Side-chain replacements in a nanobody modelled against a DUF721 protein

The target was a DUF721 domain-containing protein from Flavobacteriia: MMKRKDNQLSLGDAIKHMISDLGMEDKILSVQIEEIFVEMMGAYIMKYVESISVQKQVLFIRINSPELRNELQYGKSKIIAHINEEIGKEYLKDVKFN

The starting binder was a nanobody (VHH): EVQLLESGGGEVQPGGSLRLSCAASGSDFSEYLMSWYRQAPGKQREWVSTIFPLDTKMYAESVKGRFTISRDNAKNTLYLQMSSLRAEDTAVYYCARLYPLNADSPDSVDYWGQGTLVTVKP

Backbone model:
Amino acid sequence: MMKRKDNQLSLGDAIKHMISDLGMEDKILSVQIEEIFVEMMGAYIMKYVESISVQKQVLFIRINSPELRNELQYGKSKIIAHINEEIGKEYLKDVKFN
Amino acid sequence: EVQLLESGGGEVQPGGSLRLSCAASGSDFSEYLMSWYRQAPGKQREWVSTIFPLDTKMYAESVKGRFTISRDNAKNTLYLQMSSLRAEDTAVYYCARLYPLNADSPDSVDYWGQGTLVTVKP
Repeated sequence: MMKRKDNQLSLGDAIKHMISDLGMEDKILSVQIEEIFVEMMGAYIMKYVESISVQKQVLFIRINSPELRNELQYGKSKIIAHINEEIGKEYLKDVKFN
Repeated sequence: EVQLLESGGGEVQPGGSLRLSCAASGSDFSEYLMSWYRQAPGKQREWVSTIFPLDTKMYAESVKGRFTISRDNAKNTLYLQMSSLRAEDTAVYYCARLYPLNADSPDSVDYWGQGTLVTVKP
């Protein structure tokens, strides 16, 4: 009879331990920040966005509309504040529009 | 508190023109995205146009070339100049202030106006 023992950790718990052990928190936050930015901009602004990336707590956005670039630079502080509010901590330090 | 009040609606013949106004009270809107939405009977409220703080303007495809959004920050008033009106433009038009920067989604609307009815006769 026997025994197979086993059920020490759930799959969810094992995944959390692996993320923690590998130091992947910054990568997860980067994905979250990109998702929040896309949701925040909406469909019309996103037509002009050519690339999105996060490096070293800075969000980099390439926009192929000089007018929208100026508008988003003007609203930079609100963008940073909203993203940090959504992720629950003061993580994002800057947004750069090219 | 913030209140948005639309005016300027009415009946018009096809091809005609109207100018809608939205007076804001209780808040300076110059630093916000301001939008017009409309809702025809039995349909969902749809985005019409948005103006950004530095006067960049965006329009829904169905109104581009016929409608012009503008504002007067000294009067705290938003405008929609409508021309070449068609029957499908018949709707209640709403003024909206947006937060955060989502130019074409009602989920970002901070405050809505009461609405003003535009009827384009068939």

The site was almost entirely helical. One stretch of the target, from E39 to Y48, offered the hydrophobic side chains of M40, M41, Y44 and I45, along with backbone available for hydrogen bonding. Another, from E67 to H82, mixed nonpolar L68, L72 and I79 with charged E71 and K78 and aromatic Y74. Numbering here runs sequentially along each chain and follows no antibody scheme.

The nanobody used all three binding loops. E31 in CDR1 met target Y74 and K78. CDR2 residues 52 to 56 gathered around target E71, while CDR3 residues 100 to 104 lay mainly along target residues 39 to 45. Binder M58 and framework W47 rested against target Y44.

Nothing was measured: every structure and outcome here was computed. Each candidate carried one replacement and was compared with the template, meaning the best design up to that point.

Introducing F52->E was predicted to lower binding sharply. In the template, this CDR2 phenylalanine lay against target I45, L68 and E71, but with glutamate the binder could not be placed reliably. The likely trouble was the loss of a hydrophobic ring, compounded by a negative charge beside target E71. The starting design remained the template.

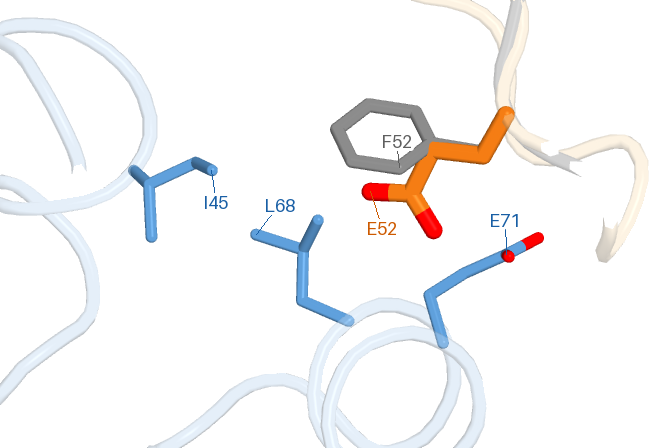
F52->E laid onto the template's pose, with the old side chain in gray, the new one in orange and target I45, L68 and E71 in blue. Here and below, any dashes link polar atoms that lie close in one sampled model; the discussion ignores those that don't recur across predictions.

The Y59->H candidate's predicted affinity stayed about level with the template's. The tyrosine, at the edge of CDR2, only grazed target Y44, and the histidine made no lasting contact. There was apparently little to lose or gain here, and Y59 was kept.

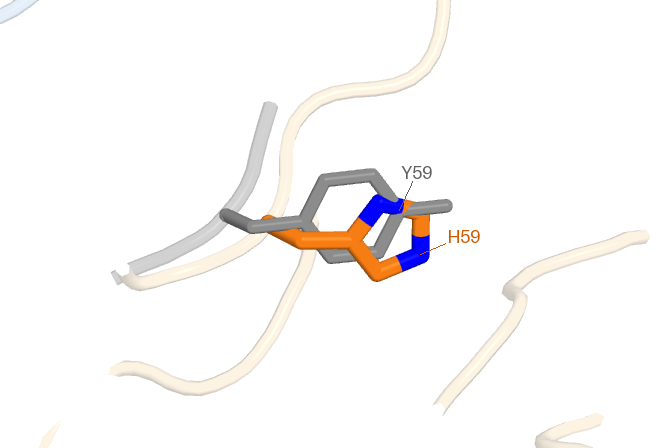
Y59->H, with no target residue near enough to be drawn.

Think of T56->N as a downgrade to modelled binding. The CDR2 threonine sat against target E71 and hydrogen-bonded to it through both backbone and side chain. Asparagine preserved those interactions and also reached target E67, so the contacts did not explain the decline. Perhaps threonine's branched shape supported the loop better. The replacement was dropped.

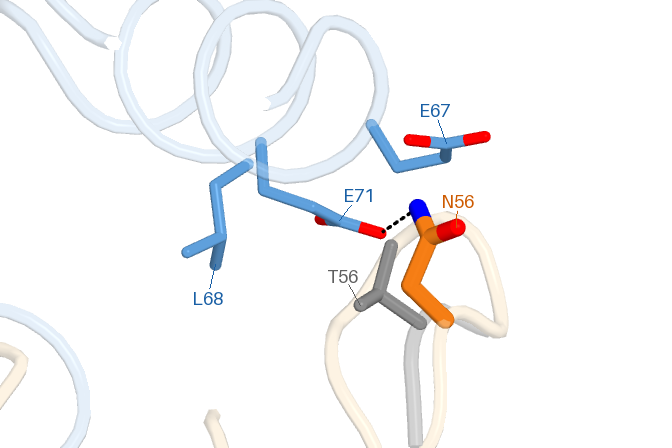
T56->N beside target E67, L68 and E71.

The T56->V candidate was expected to be far less able to bind, and it yielded no trustworthy bound structure. Valine has nearly the shape of threonine, but its methyl group cannot donate the hydrogen bond that the hydroxyl gave target E71. Taken with the asparagine result, this suggested that the position needed both polarity and a particular geometry. T56 stayed.

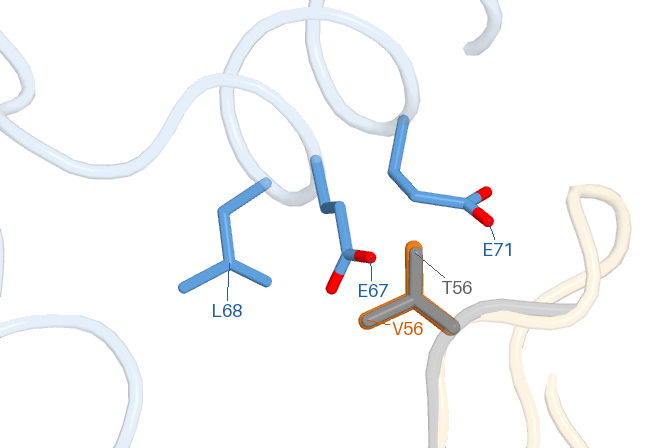
T56->V laid onto the template's pose, with target E67, L68 and E71.

The P100->D candidate showed better computed binding. The CDR3 proline had rested on target M40 and H82, whereas aspartate merely brushed M40. The gains appeared next door: binder L101 formed a backbone-to-backbone hydrogen bond with target M40, and binder N102 settled against target G42. Proline restricts the backbone, so removing it may have let the loop fit more comfortably. This candidate became the template.

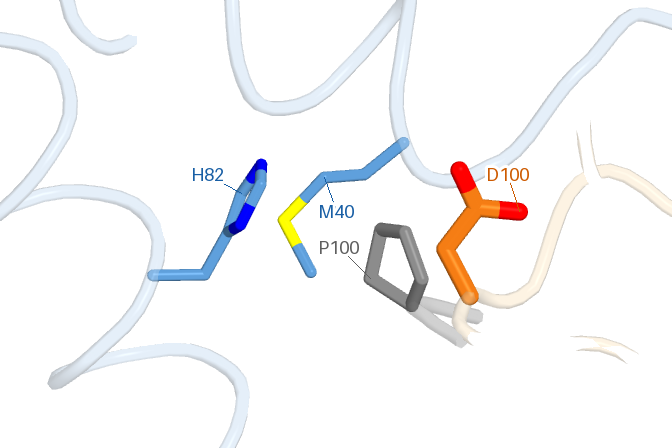
P100->D with target M40 and H82.

Introducing E31->K was predicted to weaken binding. The CDR1 glutamate had leaned on target Y74 and hydrogen-bonded to it, while lysine hardly reached it. Binder Y99 gained a backbone hydrogen bond to target K78, but binder L101 lost its bond to target M40. Losing the hold on the tyrosine probably mattered, and a positive charge may also have been unwelcome near target K78. E31 was retained.

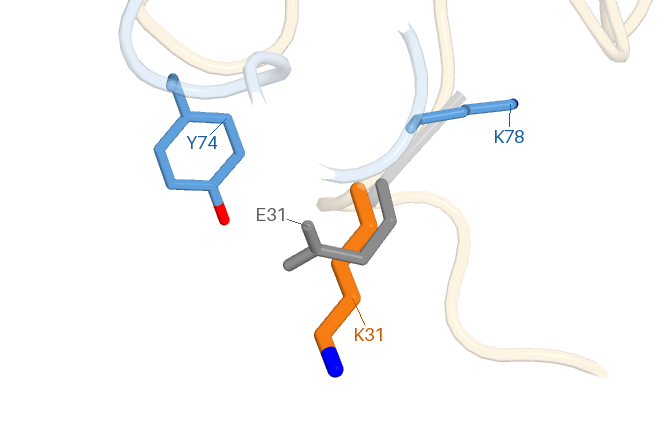
E31->K with target Y74 and K78.

The D104->S candidate's modelled affinity remained close to the template's. In that template, the CDR3 aspartate lay against target Y44, which the shorter serine only skimmed. Neither the charge nor the extra contact seemed essential, and the template was left unchanged.

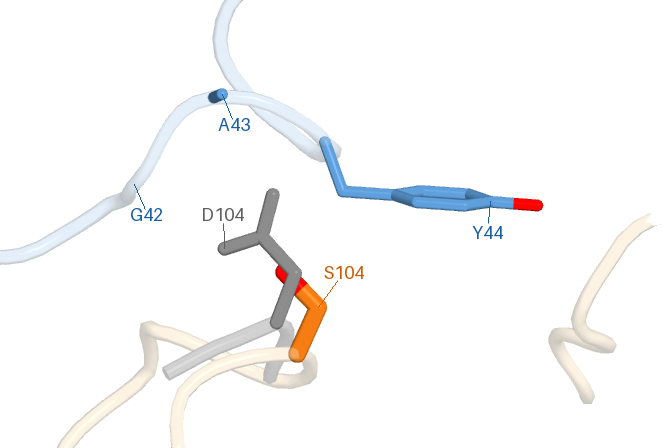
D104->S near target G42, A43 and Y44.

M58->W amounted to a step down in predicted binding. The CDR2 methionine touched target Y44 and L68, and tryptophan added target I45 and Y48. The broader contact did not account for the poorer result, although a rigid double ring may have fitted this patch less easily than a flexible chain. Touching more residues need not mean fitting them better. M58 stayed.

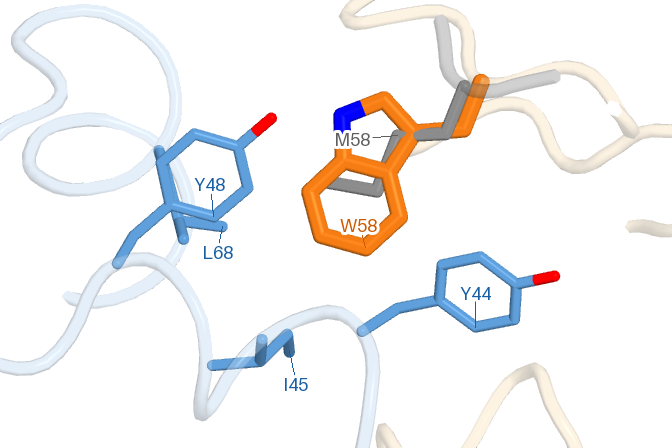
M58->W among target Y44, I45, Y48 and L68.

F52->K was expected to leave the nanobody much less able to bind. The ring's contacts with target I45, L68 and E71 gave way to a complex that could not be modelled with confidence. Lysine might in principle have paired with target E71, yet both charges had now fared badly here, which pointed to a need for a nonpolar side chain. F52 was kept.

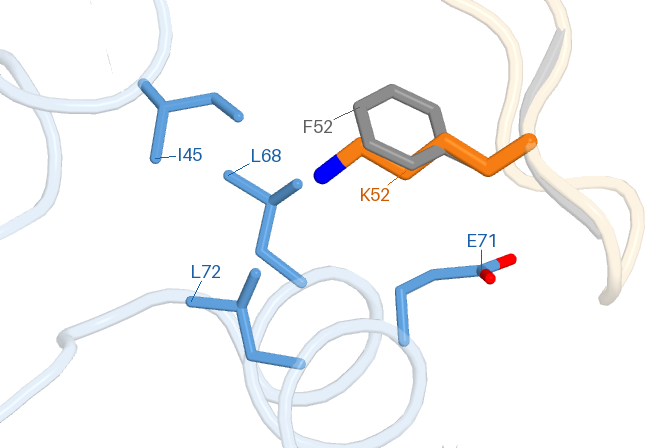
F52->K laid onto the template's pose, with target I45, L68, E71 and L72.

The L54->H candidate showed poorer predicted binding. The CDR2 leucine lay across target N70, E71 and Y74, with its backbone hydrogen-bonded to E71. Histidine added a side-chain bond to that glutamate but let go of target N70, and binder E31 and P53 both lost their hold on target Y74. The new bond apparently did not repay the disturbed packing, and the candidate was set aside.

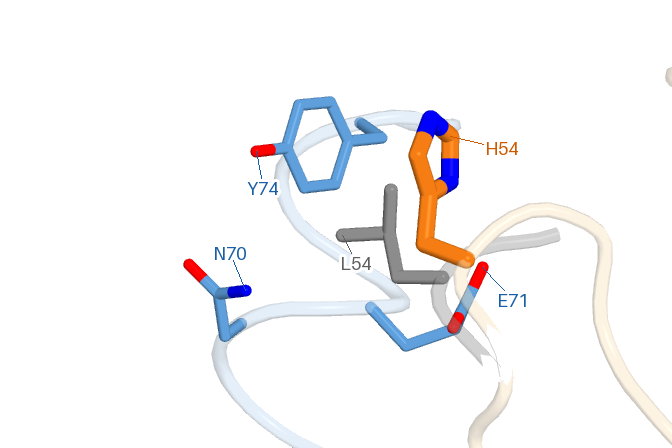
L54->H with target N70, E71 and Y74.

Introducing A103->I was predicted to raise binding. The small CDR3 alanine had only a glancing contact with target M41, whereas isoleucine pressed against target Y44. Elsewhere, binder M58 gained target I45 and Y48, and binder L101 reached target L72. A larger hydrophobic side chain plausibly suited the tyrosine ring and helped seat the surrounding residues. This candidate became the template, carrying D100 and I103.

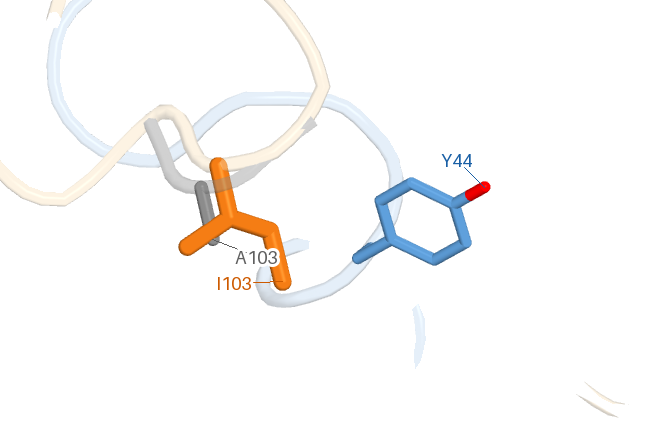
A103->I beside target Y44.

The D100->W candidate's computed affinity was about the same as the new template's. Tryptophan spread over target M40, K78 and H82, where aspartate had scarcely met M40. However, binder M58 lost target I45, and binder L101 lost its backbone bond to target M40, so gains and losses may have cancelled. That such different residues fared alike suggested the earlier benefit came more from removing proline than from adding charge. D100 stayed.

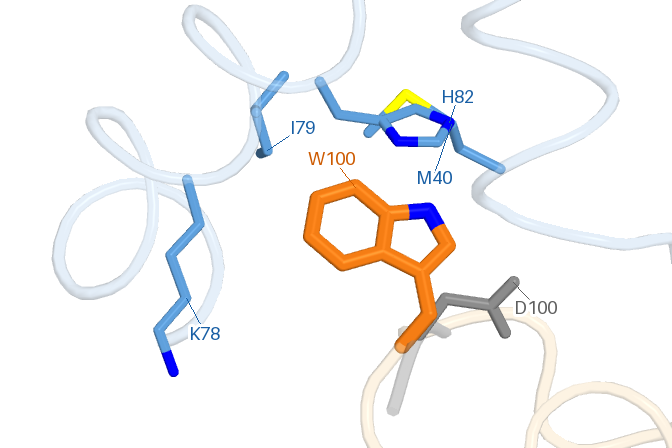
D100->W with target M40, K78, I79 and H82.

Think of L54->A as a large downgrade to predicted binding. Alanine kept the backbone hydrogen bond to target E71 but surrendered leucine's packing against target N70, E71 and Y74. Binder M58 also lost target Y48. With histidine already found wanting, the inference was that this position needed nonpolar bulk of roughly leucine's shape. L54 was retained.

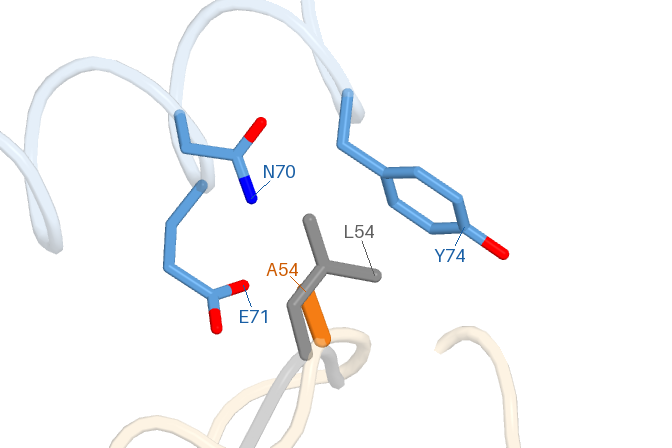
L54->A with target N70, E71 and Y74.

L101->Y was expected to leave the nanobody better able to bind. Tyrosine preserved this CDR3 position's backbone bond to target M40 and its contacts with target M41 and L72, and it extended to target I79. Binder D100 also drew against target M40. The longer aromatic side chain probably filled the hydrophobic space between the two stretches of the site more completely. Y101 joined D100 and I103 in the template.

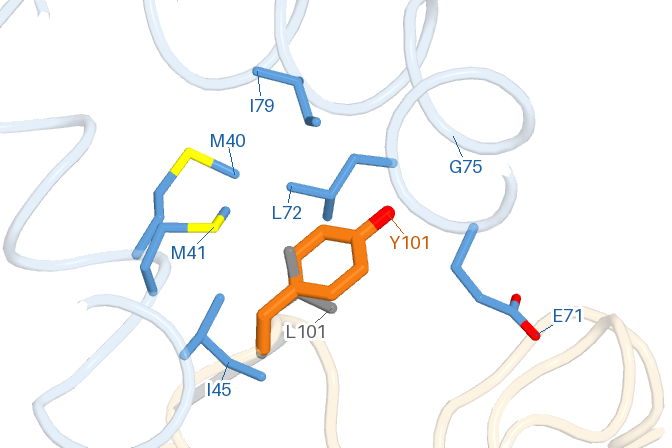
L101->Y among target M40, M41, I45, E71, L72, G75 and I79.

The P53->R candidate showed weaker modelled binding. Like the CDR2 proline, arginine lay on target Y74, and the position gained a backbone hydrogen bond to target E71. But its positive charge came close to target K78, while binder E31 lost its packing on target Y74 and binder D100 slipped from target M40. Charge repulsion was a plausible cause, as was the loss of proline's stiffness. P53 stayed.

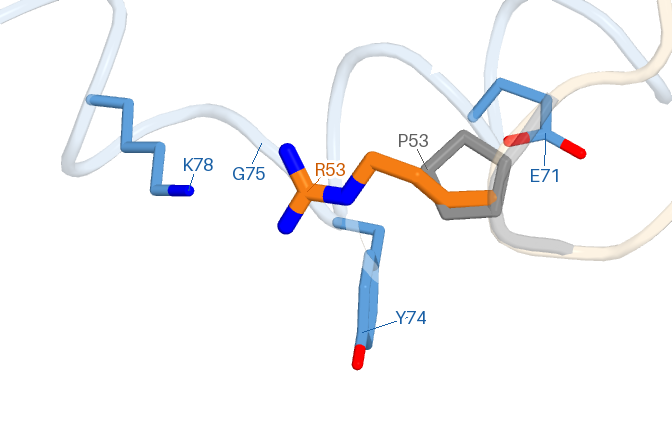
P53->R with target E71, Y74, G75 and K78.

Introducing F52->M was predicted to leave binding essentially intact. Methionine held target L68 and E71 but not I45, a target residue that binder M58 also lost and binder Y101 picked up. Set against the glutamate and lysine results, this suggested that hydrophobic character mattered more here than an aromatic ring. With no clear gain, the template kept F52.

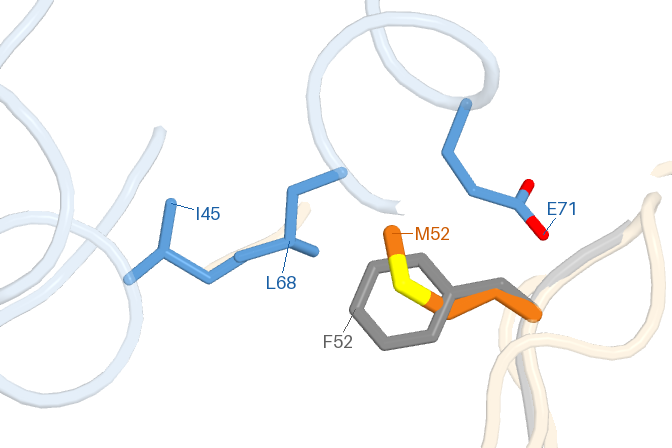
F52->M with target I45, L68 and E71.

The Y99->F candidate's predicted affinity stayed roughly level with the template's. Neither residue at this CDR3 position made persistent contact with the target, so the hydroxyl that distinguishes them appeared dispensable for binding. The replacement was not carried forward.

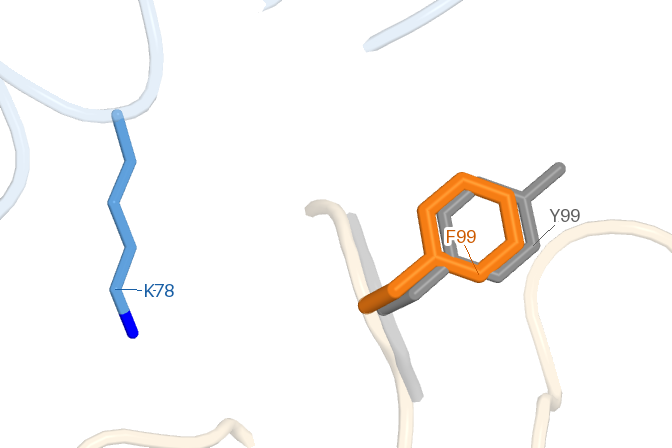
Y99->F with target K78.

The best design overall was therefore P100->D + L101->Y + A103->I. Its predicted binding was far better than that of the starting nanobody, and its interface was modelled with confidence. Its sequence was: EVQLLESGGGEVQPGGSLRLSCAASGSDFSEYLMSWYRQAPGKQREWVSTIFPLDTKMYAESVKGRFTISRDNAKNTLYLQMSSLRAEDTAVYYCARLYDYNIDSPDSVDYWGQGTLVTVKP

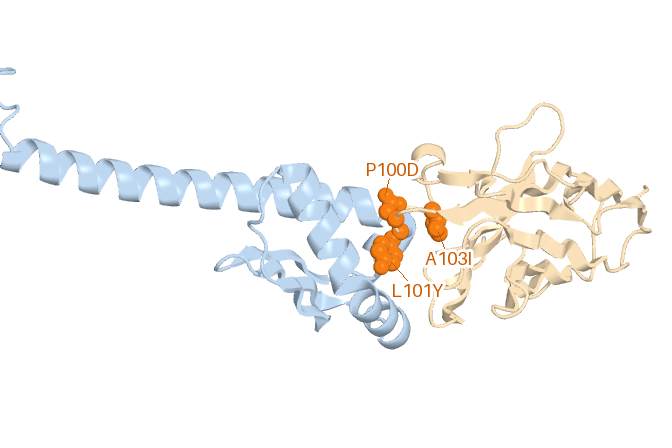
The whole final complex, with the target in pale blue, the binder in pale orange and the side chains from P100->D + L101->Y + A103->I as orange spheres.

For this target, the predictions favored a CDR2 that surrounded target E71 with hydrogen bonds and nonpolar packing. The backbone of binder residues 54 to 56 and the hydroxyl of T56 supplied the bonds. Binder position 52 needed a hydrophobic side chain, phenylalanine or methionine, while position 54 did best with leucine and position 58 with methionine. Binder E31, P53 and L54 together held target Y74.

In CDR3, the predictions favored more hydrophobic bulk at particular places: tyrosine at 101 against target M41, L72 and I79, and isoleucine at 103 against target Y44. Binder Y101 and N102 also tied the loop to the target's backbone at M40. Binder position 100 did better without proline, and positions 59, 99 and 104 tolerated the replacements tried.

The choices to avoid in the binder, by these predictions, were either charge at 52, positive residues at 31 and 53 near target K78, a small or polar residue at 54, the loss of threonine at 56, and tryptophan at 58. Extra contacts alone were a poor guide, and the models favored side chains that fitted their own patch while leaving their neighbors well seated.